# Tuning a minibinder against a bacterial DUF4411 protein

The target was a bacterial DUF4411 family protein, and the starting design was a helical minibinder of 93 residues. All structures and binding outcomes here were computed, and none was measured.

Target sequence: MIYVFDDNSLSNVLNHYYADRFPSFWEKFDTMVQNGNIISVREVRLELTSKFNDETIDRLARYNGDFFANPRPEELAFITRIYSIAHFQQNLERKKLLQGGYFADPFIIAKAWKMSGTVVTEENFKEHAAKIPNICKHFDIPCEKLEGFLIKEDWKF

Starting binder: SNSYVKEFMKLYKQDPKELRKLSLQIFLGSLFEMLIDEKEEEYGNLSKEEKLKYFDEFLEEMSETILKVAEDKEEVKEILKEFKEEMKEKLSQ

The predicted pose of the binder on its target:
């Protein structure tokens, strides 16, 4: 099972399981990163720099240099498919205008689509919204919160 | 690499015409950001002027590569012109 984590899910991991105090969590997390079962995308790393220093962020990628993966050409093409839907394009354009830059959402979703994986996000599904859970539902991409990930993998600490 | 560009352009050709501008702009924007990330990893934070210089060099190289494989060169030239104008305005702010 491949899980693609967004910035908020990784922020929760780093904040809740702070270093040196949760060794059993990090042993499991690092094993899955090493095996390619937990990944993220380059654009998520960029978003995390507003919250954490480079040393903290790069710890996530300690055992897999491709953890914050670059997009593949077919993933960039899939992002075009997301925007081809008027509802999603309008909401994405509004976010872009308000924030003045990149955000990782379409890259996370496209990576999960390409890898046949599950998106891990803290965003709630809301009817008629255009957030990660809504886009994932439209494209039949599995989508879970961090707690849902822990339950599915049966992690207890 | 040229293989990454060629692979994308095969997918681009399959896009409906009304989506081709968006598709190429997403591709070029992503590649430019990857270039900037590489330069900033090596040299530290880049100035606005340095980013503009890298953008000009990037776009010259990418335009040459893309146009070699483009079926509709006039369409691609128009998209590249619009991308250049939008990115230079953004990078100048």
């Amino acid at each position: 099972m491949i899980y693609v984590f967004d910035d908020n899910s990784l922020s929760n991991v780093l904040n809740h399981y702070y270093a040196d105090r949760f060794p059993s969590f990090w042993e499991k997390f690092d094993t899955m990163v090493q095996n390619g079962n937990i990944i993220s995308v380059r654009e998520v790393r960029l978003e995390l720099t507003s919250k954490f220093n480079d040393e903290t962020i790069d710890r996530l990628a300690r055992y897999n240099g491709d953890f914050f993966a670059n997009p593949r050409p077919e993933e960039l093409a899939f992002i075009t498919r997301i925007y081809s839907i008027a509802h999603f394009q309008q909401n994405l354009e509004r976010k872009k205008l308000l924030q003045g830059g990149y955000f990782a959402d379409p890259f996370i979703i496209a990576k999960a689509w390409k890898m046949s994986g599950t998106v891990v996000t803290e965003e709630n599904f809301k009817e008629h919204a255009a957030k990660i859970p809504n886009i994932c539902k439209h494209f039949d991409i599995p989508c879970e919160k961090l707690e849902g990930f822990l339950i599915k993998e049966d992690w207890k600490f | 690499s040229n293989s990454y560009v060629k692979e994308f352009m095969k997918l681009y050709k399959q896009d409906p015409k009304e989506l081709r501008k968006l598709s190429l702009q997403i591709f070029l924007g992503s590649l430019f950001e990857m270039l900037i990330d590489e330069k900033e990893e090596e040299y530290g934070n880049l100035s606005k002027e340095e980013k503009l210089k890298y953008f000009d060099e990037f776009l010259e190289e990418m335009s040459e590569t893309i146009l070699k494989v483009a079926e509709d060169k006039e369409e691609v030239k128009e998209i590249l012109k619009e991308f250049k104008e939008e990115m230079k305005e953004k990078l100048s702010q």

The binder's helix 1 lay over the target's Pro73, with binder Glu7 forming a salt bridge to target Arg72. Helix 2 ran hydrophobic side chains along the target helix from Leu76 to Ser84. Farther on, binder Met34 rested against the target's Arg42, Asn70 and Pro71, and binder Asp37 paired with Arg42. Mutations below always refer to the binder.

## Helix 2 and the target's Arg42

The first trial, F27Y+D37K, put predicted affinity far below that of the starting design. The variant could not be placed reliably on the target. Binder Phe27 had touched target Leu76, and lysine at position 37 would set a positive charge beside target Arg42, a plausible source of repulsion.

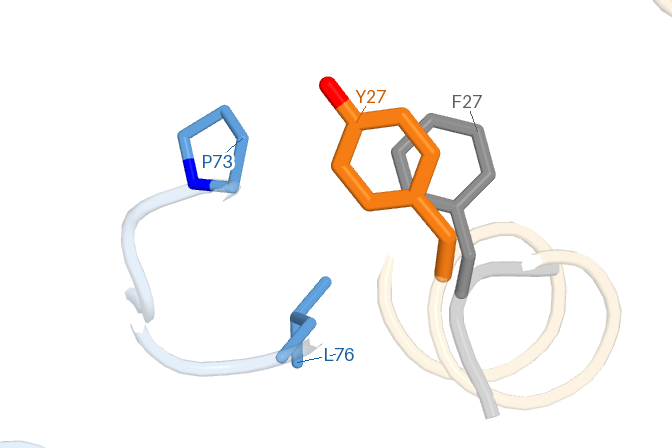
F27Y overlaid on the earlier pose near target Pro73 and Leu76, with the old side chain gray, the new one orange and target residues blue. In every panel, a dashed line is a polar contact in that particular model; some don't hold up in repeat predictions, and the text doesn't count them.

Benchmarked against the starting design, M34V+D37Y ranked far lower for predicted binding. Again no dependable pose emerged. Valine has less reach than methionine, and tyrosine cannot form a salt bridge with target Arg42, so either could have been responsible.

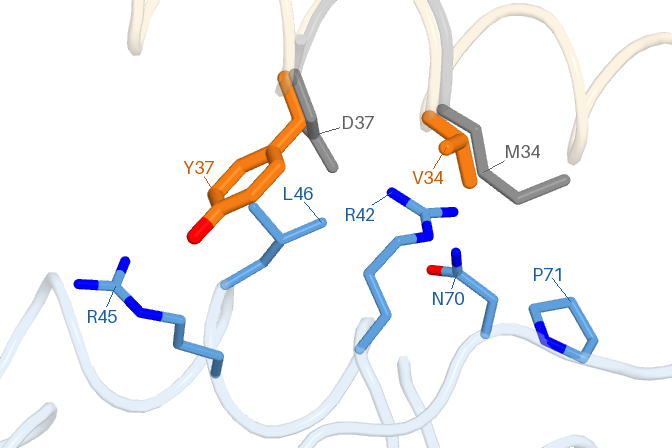
M34V+D37Y overlaid on the earlier pose, with target Arg42, Arg45, Leu46, Asn70 and Pro71.

## Helices 1 and 4, and position 34

F8Y+K90Y was predicted to enhance affinity, and it became the running best. Binder Tyr8 only grazed target Pro73, but Tyr90 settled against target Gln99, where lysine had merely brushed the neighboring glycines. The binder's Gln25 gained a hydrogen bond to target Arg94 and its Glu86 a salt bridge, while its Ile26 shifted from target Ile79 to Leu97. This wider grip may explain the gain, though neither mutation was tested alone.

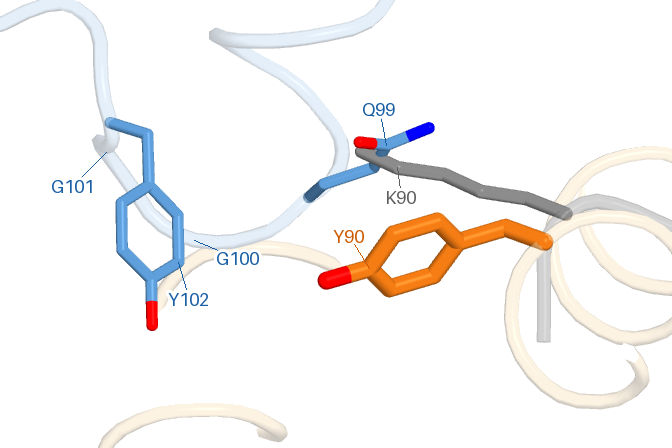
K90Y beside target Gln99, Gly100, Gly101 and Tyr102.

The modelled effect of M34Q+Y90Q on binding was strongly detrimental. The pose became uncertain. Polar glutamines replaced the methionine against target Asn70 and Pro71 and the ring against Gln99, probably weakening the packing at one or both sites.

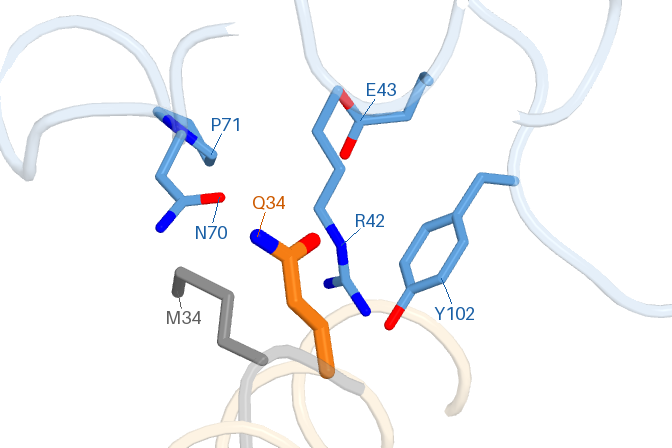
M34Q with target Arg42, Glu43, Asn70, Pro71 and Tyr102.

With Y8L+E86K in place, the binder was expected to bind far worse. No convincing complex formed. Binder Tyr8 had made little contact, so suspicion fell more on Lys86, which put a positive charge where glutamate had paired with target Arg94.

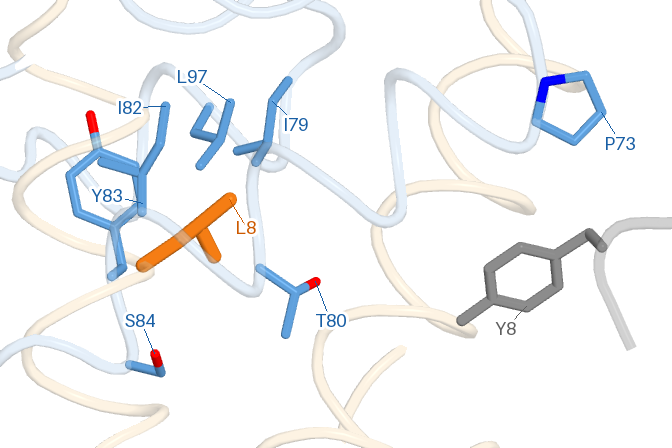
Y8L overlaid on the earlier pose, with target residues including Pro73, Ile79, Thr80 and Tyr83.

In this binder, E7R+M34A sharply reduced predicted binding. Its position on the target was unresolved. Arginine could not keep the salt bridge to target Arg72, and alanine removed most of the side chain that had reached target Asn70 and Pro71.

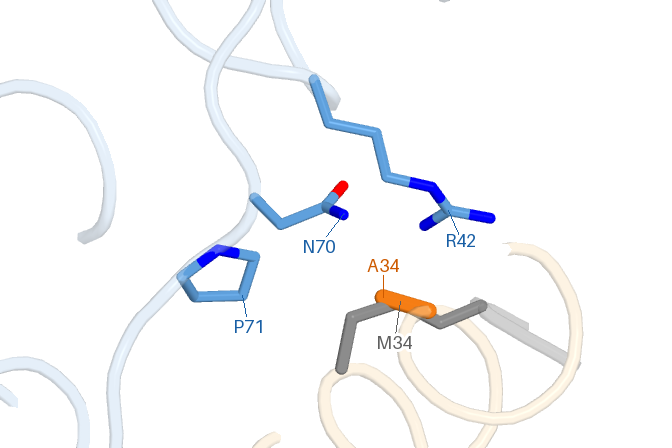
M34A near target Arg42, Asn70 and Pro71.

Computed affinity after L11R+Y90S stood far below that of the running best. There was no trustworthy pose to inspect. A long, charged arginine may have fitted poorly where leucine had covered target Pro73, Glu74 and Ala77, and serine gave up the ring against target Gln99.

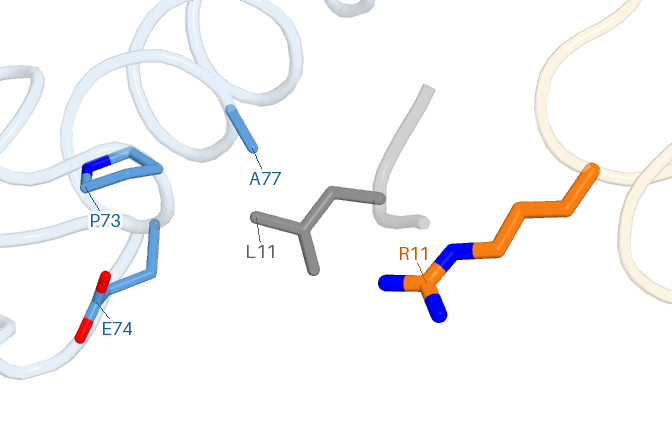
L11R overlaid on the earlier pose, with target Pro73, Glu74 and Ala77.

## Around the target's Gly100 and Pro73

Compared with the running best, S23G+E33S ranked higher for predicted binding, and both mutations were carried forward. Glycine loosened the contact with target Thr80. Binder Glu33 had only leaned on the target's Arg42, Gln99 and Gly100, whereas Ser33 hydrogen-bonded to Arg42 and to the backbone of Gly100. Binder Met34 also regained contact with Arg42, and Tyr8 reached target Ala77. The smaller side chains perhaps let helix 2 sit closer.

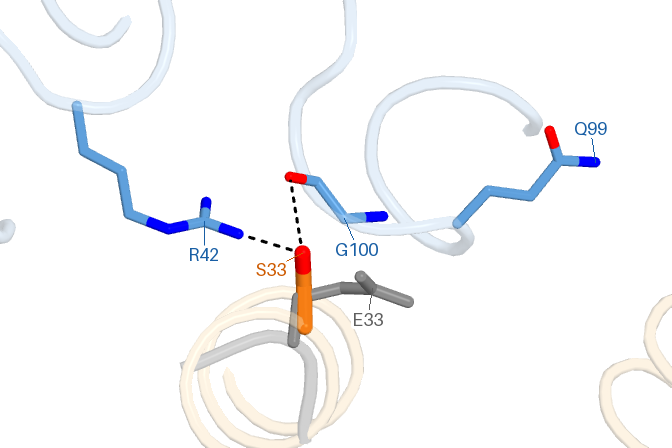
E33S among target Arg42, Gln99 and Gly100.

Y4W+D15I was modelled as affinity-enhancing, and it became the running best. Tryptophan lost the tyrosine's hydrogen bond to the backbone of target Pro71 and its contact with Leu76, but lay across Pro71, Arg72 and Pro73. Binder Ile15 made less contact with target Thr80 than aspartate had. Broad rings often suit prolines, but the contacts did not clearly explain this gain.

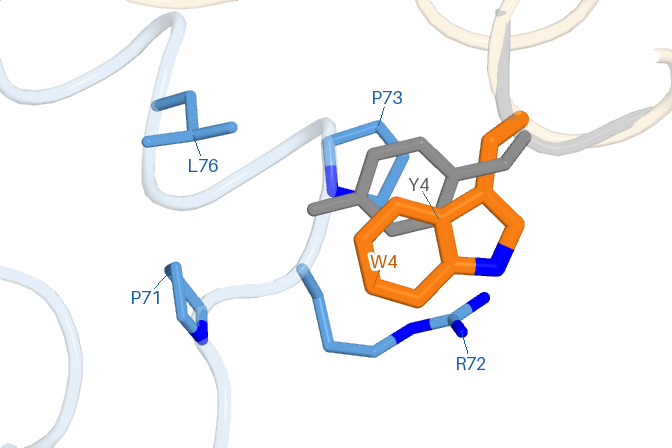
Y4W with target Pro71, Arg72, Pro73 and Leu76.

The predicted effect of M87G+Y90F on binding was detrimental. Binder Phe90 kept the contact with target Gln99 and added Lys95, but Gly87 lost the methionine's light touch on target Leu98. The binder's Leu22 and Gln25 also lost packing against target Arg94 and Leu98, respectively. Glycine may have loosened helix 4, although the lost tyrosine hydroxyl could also have mattered.

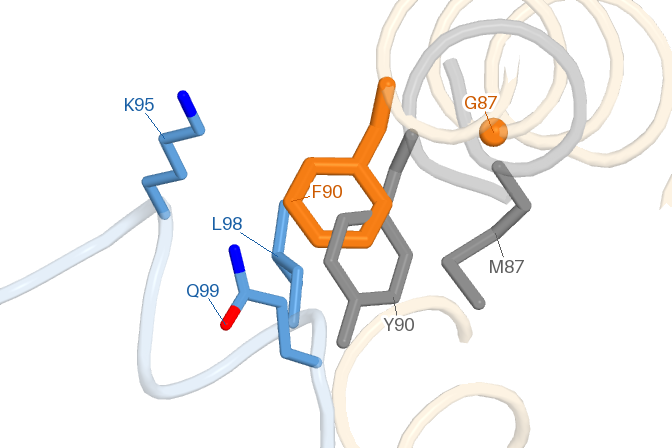
M87G+Y90F near target Lys95, Leu98 and Gln99.

With Y8L+L11Y, the binder was predicted to bind worse. Its Tyr8 had by then spanned target Pro73, Leu76 and Ala77, and leucine reached only Pro73. Tyr11 found no partners beyond those of the old leucine, and binder Glu7 lost its salt bridge to target Arg72. Moving the ring one turn along helix 1 apparently worsened the fit.

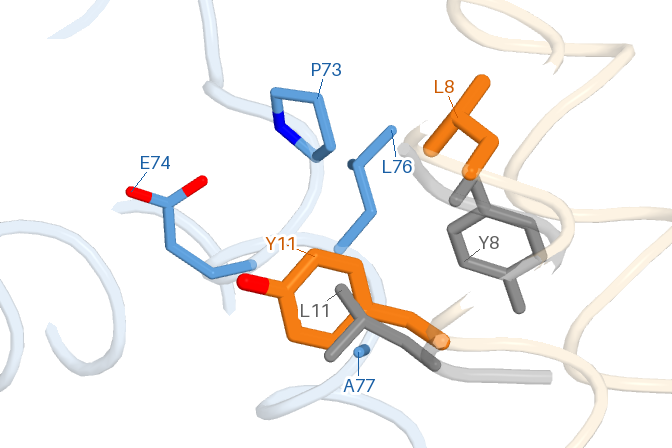
Y8L+L11Y with target Pro73, Glu74, Leu76 and Ala77.

E7K+S33Y left predicted binding about unchanged, and neither mutation was kept. Binder Lys7 formed a salt bridge with target Glu74 instead of Arg72, whose positive charge it now faced. Tyr33 exchanged the serine's hydrogen bonds for one to the backbone of target Leu98, and lay along Leu98, Gln99 and Gly100. Gains and losses seemed to cancel.

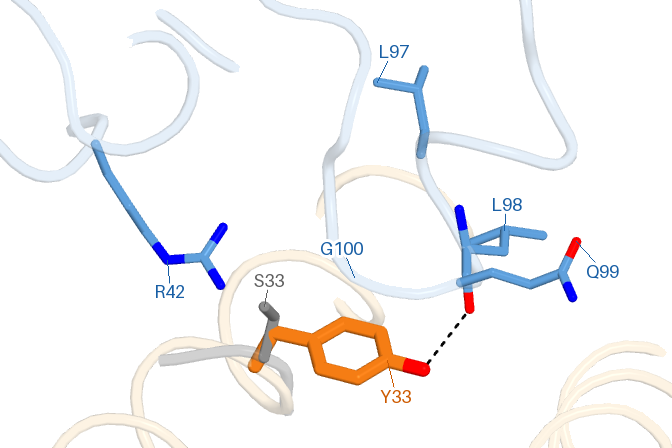
S33Y with target Arg42 and the stretch from Leu97 to Gly100.

## Along the target's Leu76 helix and Leu98

Predicted affinity after G23H+D37E fell far below that of the running best. Yet histidine touched target Ala77 and hydrogen-bonded to Thr80, and glutamate kept the salt bridge to target Arg42. The losses lay elsewhere: the binder's Tyr8, Leu22 and Ser30 parted from target Ala77, Arg94 and Leu76, respectively. One or both larger side chains may have propped helix 2 away.

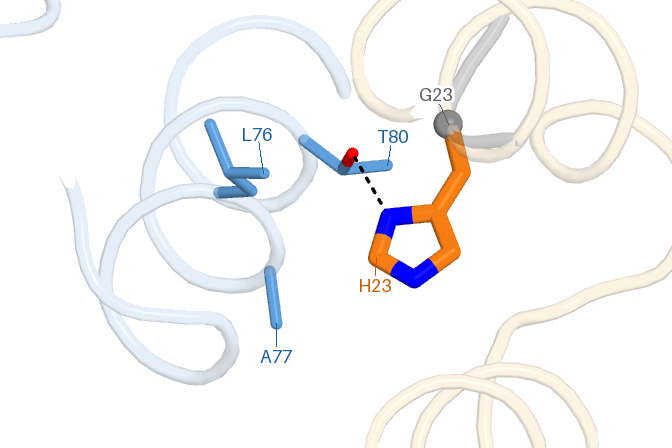
G23H facing target Leu76, Ala77 and Thr80.

Set against the running best, F27Y+F83Y ranked lower for modelled binding. Binder Tyr27 still touched target Leu76, with no partner there for its hydroxyl. Binder Tyr83 gained a hydrogen bond to the backbone of target Leu98, but Ser33 lost its own to target Gly100, and the binder's Leu19 and Leu22 left target Thr80 and Arg94. That F27Y allowed a pose here hinted that D37K had been the more disruptive mutation in the first trial.

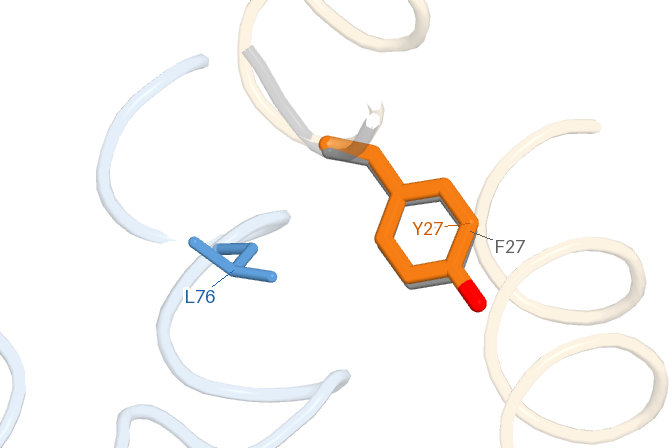
F27Y beside target Leu76.

L11P+L22D was computed to be strongly affinity-reducing. Binder Asp22 gained a salt bridge to target Arg94, but Pro11 kept only target Ala77, losing Pro73 and Glu74. The binder's Leu19 left target Thr80, and its Ser33 lost the hydrogen bond to target Gly100. Proline lacks the backbone NH that a helix needs, so it may have distorted helix 1.

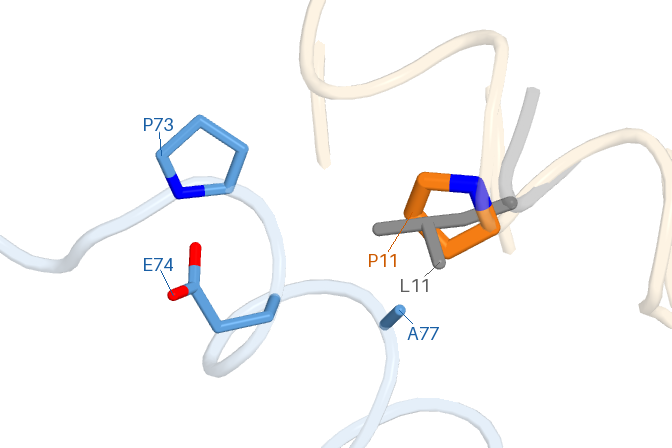
L11P with target Pro73, Glu74 and Ala77.

## The final complex

The best design carried Y4W+F8Y+D15I+S23G+E33S+K90Y. It was predicted to bind far better than the start, with a confidently modelled interface.

Final binder: SNSWVKEYMKLYKQIPKELRKLGLQIFLGSLFSMLIDEKEEEYGNLSKEEKLKYFDEFLEEMSETILKVAEDKEEVKEILKEFKEEMKEYLSQ

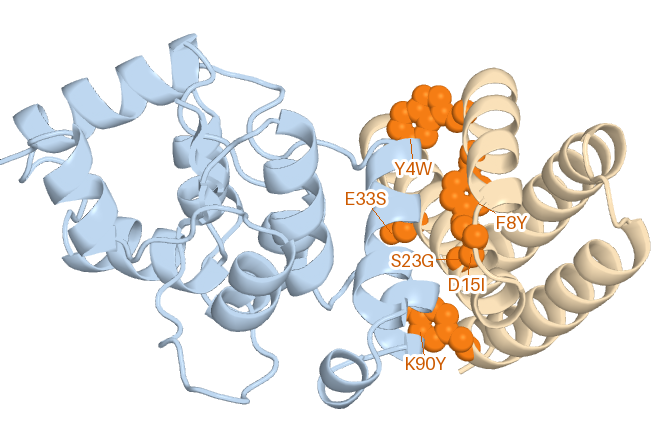
The final complex, with the target pale blue, the binder pale orange and the side chains that differ from the start as orange spheres.

## What this target wants

Every trial paired mutations, so preferences at single positions remain inferences. Over the target's Pro71 to Ala77, the predictions favored aromatic rings at binder positions 4 and 8 and leucine at 11. Along helix 2, they favored hydrophobic residues at 19, 22, 26 and 27, a small one at 23, and methionine at 34.

The favored polar anchors were binder Asp37 and Ser33 at target Arg42, and binder Gln25 and Glu86 at target Arg94, with binder Tyr90 resting against target Gln99. Positions 7 and 33 tolerated a joint change that found new partners.

The predictions argued against lysine at binder positions 37 and 86, which face target arginines. They also disfavored bulk at 23, proline in helix 1, and replacing Met34 or Tyr90 with smaller or polar side chains. A new hydrogen bond or salt bridge was no guarantee of better predicted binding when packing was lost elsewhere.